# Substitutions in an antibody Fv against a NIL domain-containing protein

The target is a NIL domain-containing protein: MEKGMKLKVRKELDGRQQSNIIKLKGSLISKGYTEIIHILDQDDEFHINSFDIEMGTAGEVQEFITAFIAREQLEDSISIFK

The starting Fv, numbered sequentially along each chain (H: heavy, L: light, with target residues unprefixed): VH: QVQLQESGPGLVKPSETLSLTCTVSGFSVSDYELHWVRQAPGKGLEWLGVIDPDGVTKYNTPFTSRLTISVDTSKNQFSLKLSSVTAADTAVYYCARADDLVIDHWGQGTLVTVSS VL: EIVLTQSPDFQSVTPKEKVTITCRASQSVFSLLHWYQQKPDQSPKLLIKHASKLASGIPSRFSGSGSGTDFTLTINSLEAEDAATYYCQQGFKFPLTFGQGTKLEIK

Here is the predicted structure of the unmutated complex.
Amino acid sequence: MEKGMKLKVRKELDGRQQSNIIKLKGSLISKGYTEIIHILDQDDEFHINSFDIEMGTAGEVQEFITAFIAREQLEDSISIFK
Amino acid sequence: QVQLQESGPGLVKPSETLSLTCTVSGFSVSDYELHWVRQAPGKGLEWLGVIDPDGVTKYNTPFTSRLTISVDTSKNQFSLKLSSVTAADTAVYYCARADDLVIDHWGQGTLVTVSS
Amino acid sequence: EIVLTQSPDFQSVTPKEKVTITCRASQSVFSLLHWYQQKPDQSPKLLIKHASKLASGIPSRFSGSGSGTDFTLTINSLEAEDAATYYCQQGFKFPLTFGQGTKLEIK
Repeated sequence: MEKGMKLKVRKELDGRQQSNIIKLKGSLISKGYTEIIHILDQDDEFHINSFDIEMGTAGEVQEFITAFIAREQLEDSISIFK
Repeated sequence: QVQLQESGPGLVKPSETLSLTCTVSGFSVSDYELHWVRQAPGKGLEWLGVIDPDGVTKYNTPFTSRLTISVDTSKNQFSLKLSSVTAADTAVYYCARADDLVIDHWGQGTLVTVSS
Repeated sequence: EIVLTQSPDFQSVTPKEKVTITCRASQSVFSLLHWYQQKPDQSPKLLIKHASKLASGIPSRFSGSGSGTDFTLTINSLEAEDAATYYCQQGFKFPLTFGQGTKLEIK
């Protein structure tokens, strides 16, 4: 059983932010949390990155993303979107 | 069969550079986070820093100006250099492997004494 | 920097008793709290990862619980080989930090 997750990502990023966001998304795939991440336009400032995860792993995935954002100081550039 | 082994001089003079190498087997240094942690005699564990598979380093705040962690993929080794050492740097130094900042394998540890 | 405070610093215990060690974080680390065992003159060894997940090869008498700021390591029936110093470690933010350690001795 799957659950949709969404990340709100700023379109304008510096090199550090872009590199780390690419790394975060790559980690979601390489760790097996998801297979593909879709990028959807939202507005002039943000994209939405949307993907499916197994329902039993939702807490683990949310914790991984939250910790990554805090470690790399990405709060201004990416957040979990409901 | 995962193993990590520290090597290097056990005695370093004050103001000089402490240099250690960790030789690993059972995994590739390019696939895991590689950490250094130390423990002063009779004291607790102190995290020094990490190099990740992308080559990105993070150092504990007191060491940012003195510490270098590097990797040699051809030798399957990684290393620590700590410059301008004092007696306060006397400790057992551990190299370690981690994933998601969980240290799952530790080296044997090597005592480095800073003394004149 | 996230400070981890363990309690107690030292405990002398009788075999087969239940032992509880606590770790309190200065801010939430979610479930990103790990426990290590260090026997005298040995390297640390991973016991528990992510607050409650037993590491490979660790006896089931060890368990962990907690989330946020308050965490507990439990040894359900202490064995003589469990005499060691136990450390908690948070993996939420850099720099990684360890608790000050809890030393267990056998009576």

All structures and binding effects here are computed, and it would take experiments to confirm them.

## Variant 1: L:F30→L and L:K93→R

Q: In the starting design, L:F30 in CDR-L1 lies against E63 and T66, and L:K93 in CDR-L3 rests on A70. How do L:F30→L and L:K93→R alter the way the binder recognises the target?

A: Predicted recognition improves, and this variant becomes the incumbent, the design on which further substitutions are made. L:L30 keeps the contacts with E63 and T66, so an aromatic ring seems unnecessary there. L:R93 only grazes A70 and R71, and the backbone hydrogen bond from L:F92 to R71 disappears. Because the substitutions arrive together, we cannot credit either alone.

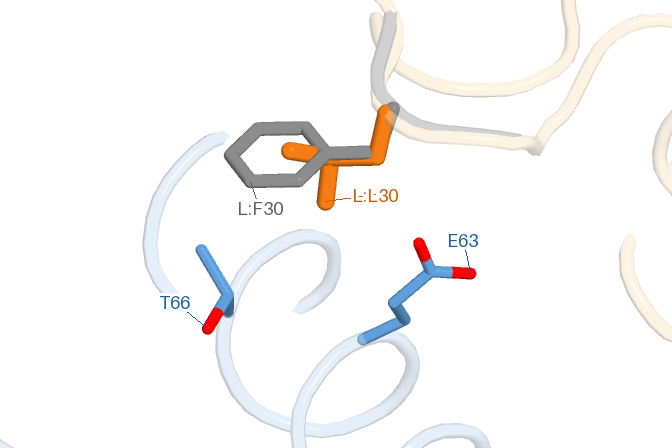
L:F30→L beside E63 and T66, with the old side chain in gray, the new one in orange and target residues in blue. The close-ups each come from a single predicted structure, whose polar contacts are dashed; the text follows the consensus of the predictions, so the two can differ.

## Variant 2: H:D100→A

Q: H:D100 in CDR-H3 sits against F64 in the incumbent and forms a salt bridge with K31 in the starting design. Would you expect H:D100→A to weaken or strengthen the binder's grip?

A: It weakens the predicted grip greatly, and the incumbent stays. The variant cannot be placed reliably on the target, so its contacts are unknown. Alanine removes both the negative charge and part of the side chain's reach, and either could matter near K31 and F64.

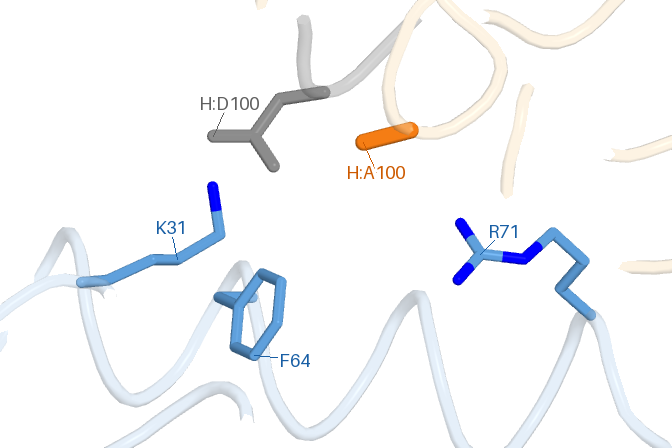
H:D100→A with target residues K31, F64 and R71.

## Variant 3: H:V56→T and H:K58→H

Q: In CDR-H2, H:V56 brushes K23 and H:K58 forms a salt bridge with E72. True or false: H:V56→T with H:K58→H strengthens predicted binding.

A: False; predicted binding is essentially unchanged, and neither substitution is kept. H:T56 still brushes K23, H:H58 makes only slight contact with E72, and the L:F92 backbone bond to R71 returns. Perhaps the E72 salt bridge is worth little, or perhaps the other changes offset its loss.

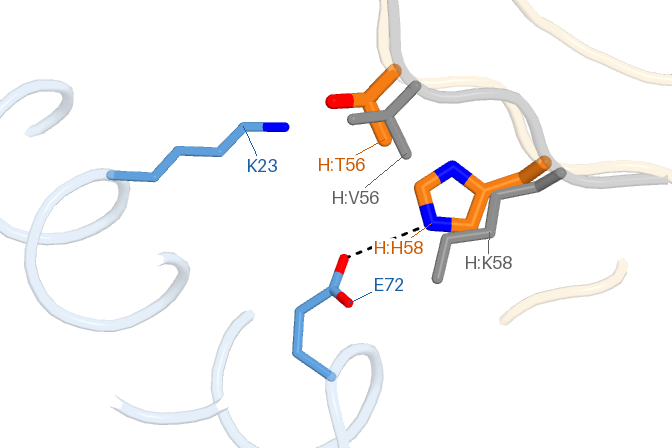
H:V56→T and H:K58→H with target residues K23 and E72.

## Variant 4: L:F94→T

Q: L:F94 in CDR-L3 lies against R71. Can you say whether the binder should attach better after L:F94→T?

A: No, it is predicted to attach far less well, so L:F94 stays. No dependable bound arrangement emerges. An aromatic ring offers a broad face to arginine's long chain and flat, charged tip, and small, polar threonine probably cannot replace that surface.

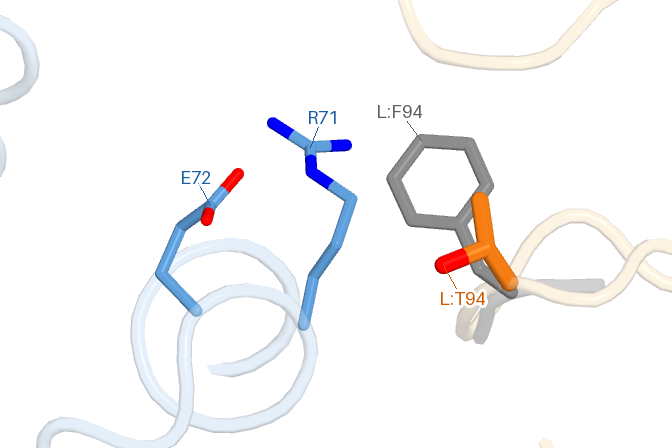
L:F94→T with target residues R71 and E72.

## Variant 5: L:L30→P and L:S31→M

Q: L:L30 touches E63 and T66, while L:S31 hydrogen-bonds to E63 through both backbone and side chain. Is L:L30→P with L:S31→M an upgrade?

A: No, it is a large predicted downgrade, and the incumbent stands. The modelled complex is too uncertain to inspect. Proline restricts the backbone and may reshape CDR-L1, while methionine lacks the hydroxyl that serine offers E63. Either could be responsible.

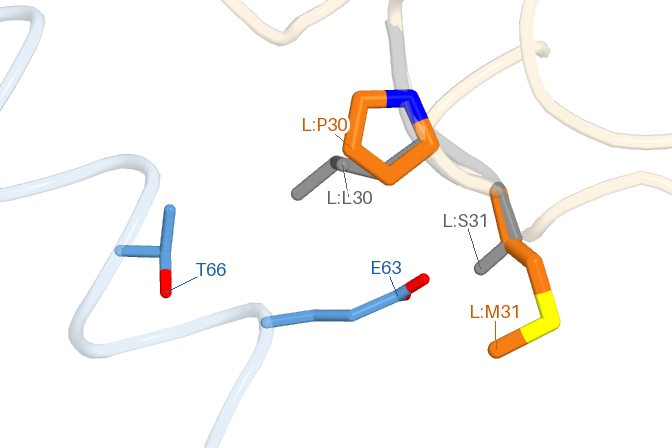
L:L30→P and L:S31→M laid onto the earlier design's pose, beside E63 and T66.

## Variant 6: L:F92→I

Q: L:F92 in CDR-L3 covers A67 and A70 on a target helix. What does L:F92→I do to recognition of the target?

A: Predicted recognition worsens sharply, and L:F92 is retained. There is no trustworthy placement from which to read new contacts. Alanines leave a shallow, nonpolar patch on a helix, which a ring can plausibly cover better than shorter, β-branched isoleucine. Being hydrophobic appears not to be enough.

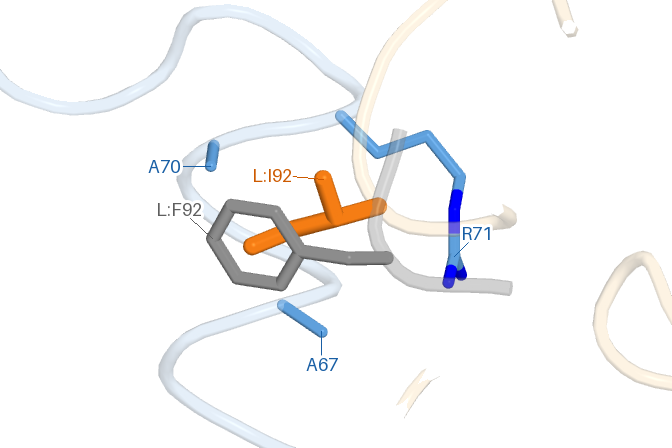
L:F92→I with target residues A67, A70 and R71.

## Variant 7: L:L30→V and L:S31→G

Q: Recall that L:L30 leans on E63 and T66, and L:S31 hydrogen-bonds to E63. Should L:L30→V with L:S31→G loosen or tighten the grip?

A: The computed grip loosens greatly, and both substitutions are dropped. The binder's position on the target is unresolved. Valine has less reach than leucine, and glycine gives up the hydroxyl while making the loop more flexible. Both are plausible costs, and this variant cannot separate them.

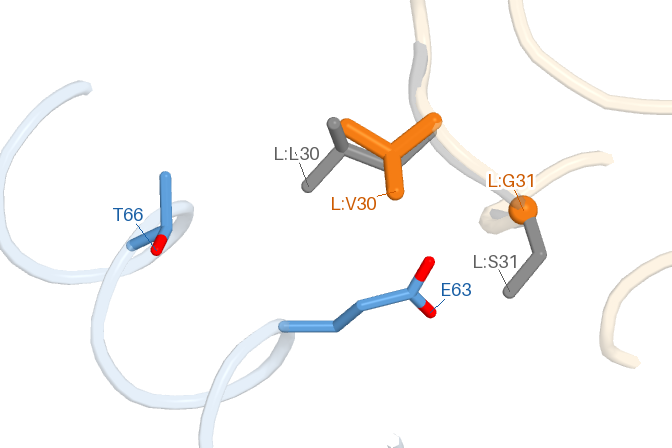
L:L30→V and L:S31→G laid onto the earlier design's pose, beside E63 and T66.

## Variant 8: H:L101→F

Q: H:L101 in CDR-H3 rests against R71. True or false: H:L101→F strengthens modelled binding.

A: True, modelled binding improves, and this variant is the new incumbent. H:F101 meets the same partner, R71, so the gain probably lies in the quality of the contact. A ring provides more flat surface and can form a cation–π interaction with arginine, which leucine cannot.

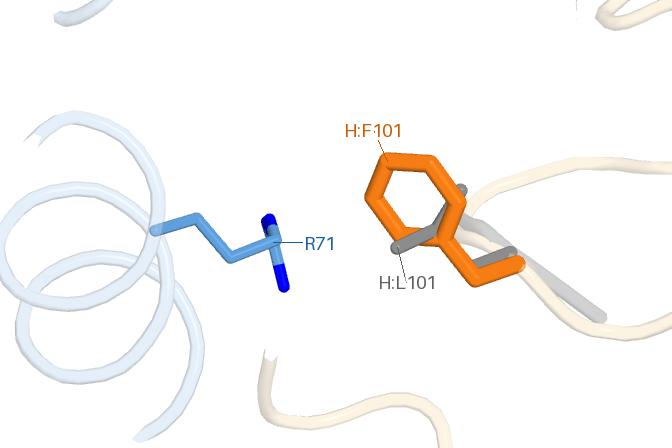
H:L101→F with target residue R71.

## Variant 9: H:F101→E and L:F94→I

Q: H:F101 and L:F94 now both press against R71. After H:F101→E and L:F94→I, would you expect the binder to attach better than before?

A: No, predicted attachment is far poorer, and both rings stay. No reliable complex is obtained. Glutamate could in principle pair with arginine, but any such attraction fails to make up for what is lost here. The result fits a preference for aromatic surfaces around R71, though we cannot divide the blame between the substitutions.

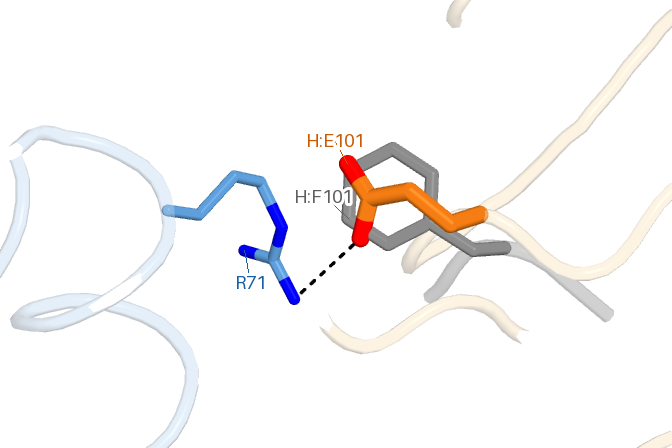
H:F101→E with target residue R71.

## Variant 10: H:F101→L and L:S31→A

Q: H:F101 contacts R71, and L:S31 hydrogen-bonds to E63. Does H:F101→L with L:S31→A count as an upgrade?

A: No, the prediction is a steep downgrade, and the incumbent holds. The bound geometry is too doubtful to yield contacts. Returning to leucine undoes the gain of variant 8 and likely explains part of the drop. Yet earlier designs sit on the target with that leucine, which suggests that losing the serine hydroxyl also hurts.

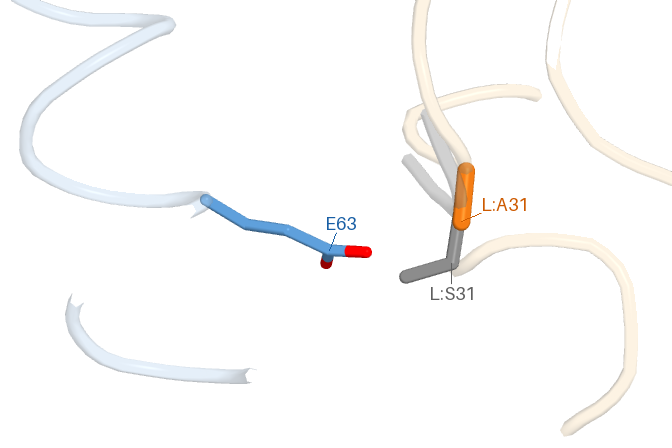
L:S31→A with target residue E63.

## Variant 11: L:L32→Y

Q: L:L32 in CDR-L1 makes only glancing contact with E63 and A67. How does L:L32→Y change recognition?

A: Computed recognition worsens, so L:L32 remains. L:Y32 sits more fully against E63 and A67, but the salt bridge between H:D100 and K31 is lost. The larger side chain may shift the binder enough to disturb the heavy chain's contacts. Closer local packing has to be weighed against its effects across the whole interface.

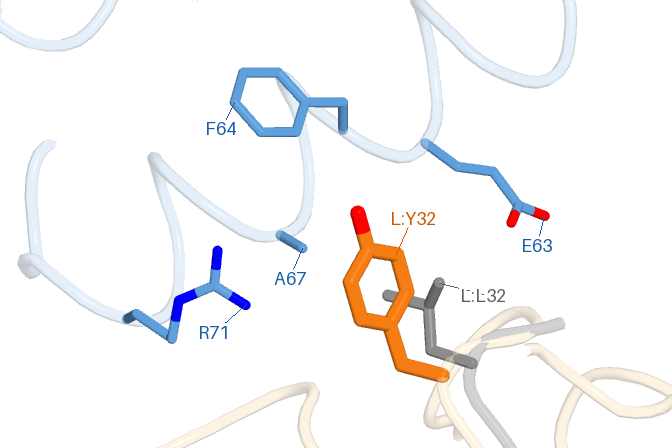
L:L32→Y with target residues E63, F64, A67 and R71.

## Variant 12: L:S31→G and L:F92→L

Q: L:S31 holds E63 by backbone and side chain, and L:F92 lies over A67 and A70. Do you expect L:S31→G with L:F92→L to weaken or strengthen the grip?

A: The modelled grip is much weaker, and neither substitution is carried forward. L:G31 keeps only the backbone bond to E63, and neighbouring L:L30 loses its packing against that residue. L:L92 touches A67 and gains a backbone hydrogen bond to R71, but no longer covers A70. The missing hydroxyl and the missing ring are both plausible causes, in line with earlier variants at these positions.

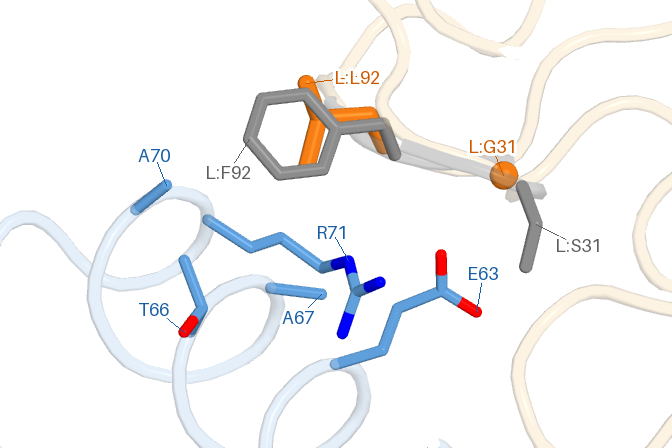
L:S31→G and L:F92→L with target residues E63, T66, A67, A70 and R71.

## Variant 13: L:L30→H

Q: L:L30 spans E63 and T66. True or false: L:L30→H strengthens computed binding.

A: False; computed binding gets weaker, and leucine stays. L:H30 still meets E63 but loses T66. The flatter, more polar histidine probably fits the nonpolar parts of these residues less well than leucine does.

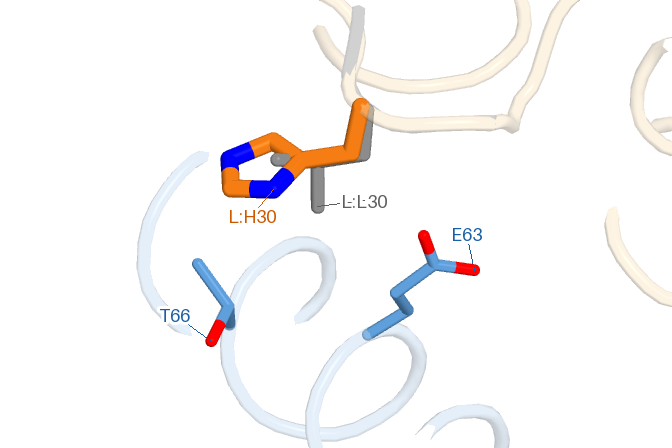
L:L30→H with target residues E63 and T66.

## Variant 14: H:V56→D

Q: H:V56 only just reaches K23. Can you say whether the binder should attach better after H:V56→D?

A: No, it is predicted to attach about as before, and the incumbent is kept. H:D56 does form a salt bridge with K23. However, H:D52 and H:D54 already pair with that lysine in the starting design, so another carboxylate may gain little after the cost of shedding water and sitting near like charges.

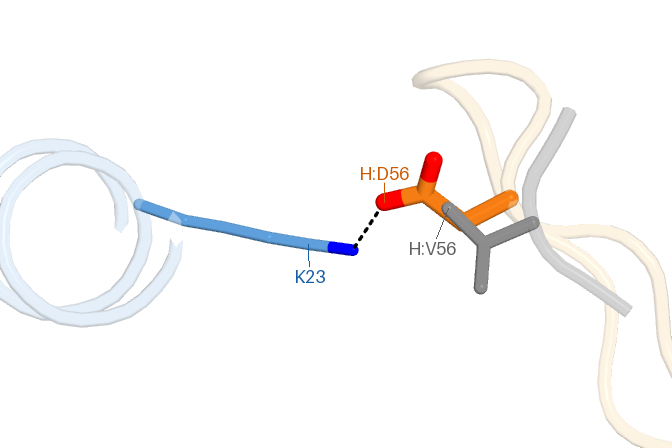
H:V56→D with target residue K23.

## Variant 15: L:G91→S

Q: L:G91 in CDR-L3 hydrogen-bonds to R71 through its backbone. Is L:G91→S an upgrade?

A: Yes, it is a predicted upgrade, and it becomes the incumbent. L:S91 makes the same backbone bond, so the contacts do not explain the gain. One possibility is that serine, being less flexible than glycine, steadies the loop.

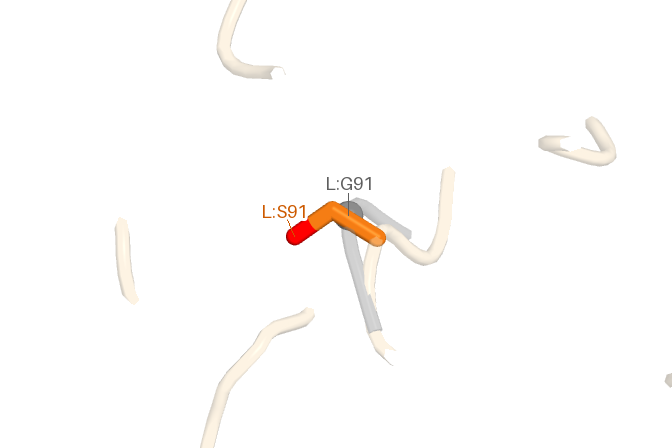
L:G91→S, with no target residue close enough to be drawn.

## Variant 16: H:V102→I and L:S91→G

Q: H:V102 in CDR-H3 has no consistent contact with the target, and L:S91 bonds to R71 through its backbone. How do H:V102→I and L:S91→G alter recognition?

A: Predicted recognition worsens, and the incumbent stays. H:I102 likewise finds no lasting partner, and L:G91 keeps the backbone bond, so the contacts offer no explanation. Reversing variant 15 is the likeliest cause, although an effect of isoleucine cannot be excluded.

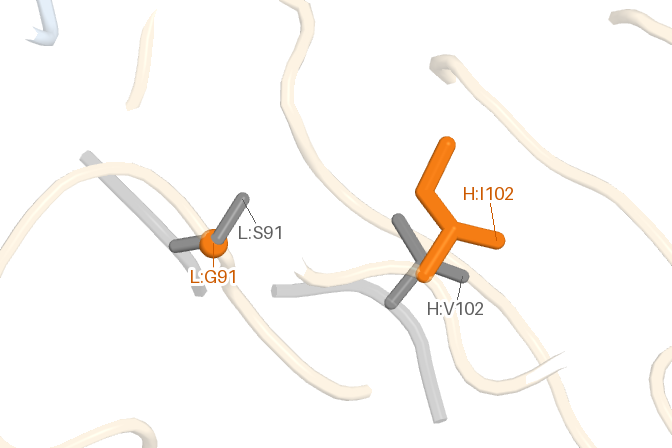
L:S91→G and H:V102→I, with no target residue close enough to be drawn.

## The best design and what the target wants

The best design is variant 15, which carries L:F30→L, L:K93→R, H:L101→F and L:G91→S. It is predicted to bind far better than the start, and its interface is modelled with moderate confidence.

Its sequence: VH: QVQLQESGPGLVKPSETLSLTCTVSGFSVSDYELHWVRQAPGKGLEWLGVIDPDGVTKYNTPFTSRLTISVDTSKNQFSLKLSSVTAADTAVYYCARADDFVIDHWGQGTLVTVSS VL: EIVLTQSPDFQSVTPKEKVTITCRASQSVLSLLHWYQQKPDQSPKLLIKHASKLASGIPSRFSGSGSGTDFTLTINSLEAEDAATYYCQQSFRFPLTFGQGTKLEIK

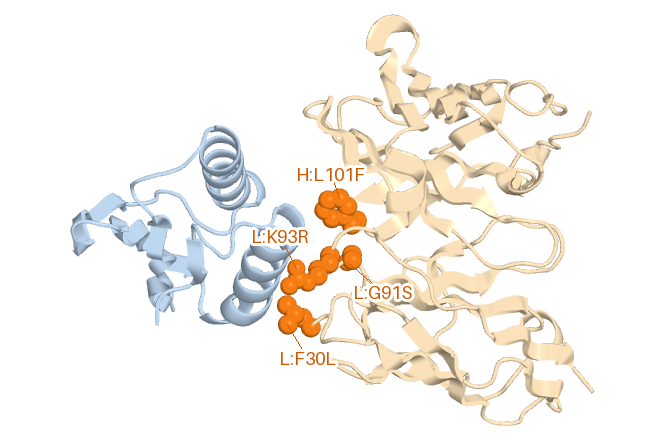
The whole final complex, with the target in pale blue, the binder in pale orange and the side chains that differ from the start as orange spheres.

The predictions favor aromatic rings along the target's helical surface: phenylalanine at H:101 and L:94 against R71, and at L:92 over T66, A67 and A70. They also prefer serine to glycine at L:91, whose backbone bonds to R71. Near E63, they favor leucine over histidine at L:30 and over bulky tyrosine at L:32. The small hydroxyl side chain of L:S31 looks worth keeping, since every variant replacing it fares far worse, although none changes it alone.

Charged residues complete the modelled interface. H:D100, which pairs with K31, has the clearest support. H:D52 and H:D54 pair with K23 but are untested. In the final model, L:R93 lies against A70, hydrogen-bonds to its backbone and forms a salt bridge with E75, though its separate contribution is unknown. H:V56 and H:K58 appear more tolerant of change.

The predictions argue against trading the rings at H:101, L:92 and L:94 for smaller side chains, removing the H:D100 carboxylate or crowding L:32. They also suggest that adding another acid beside K23 brings little benefit.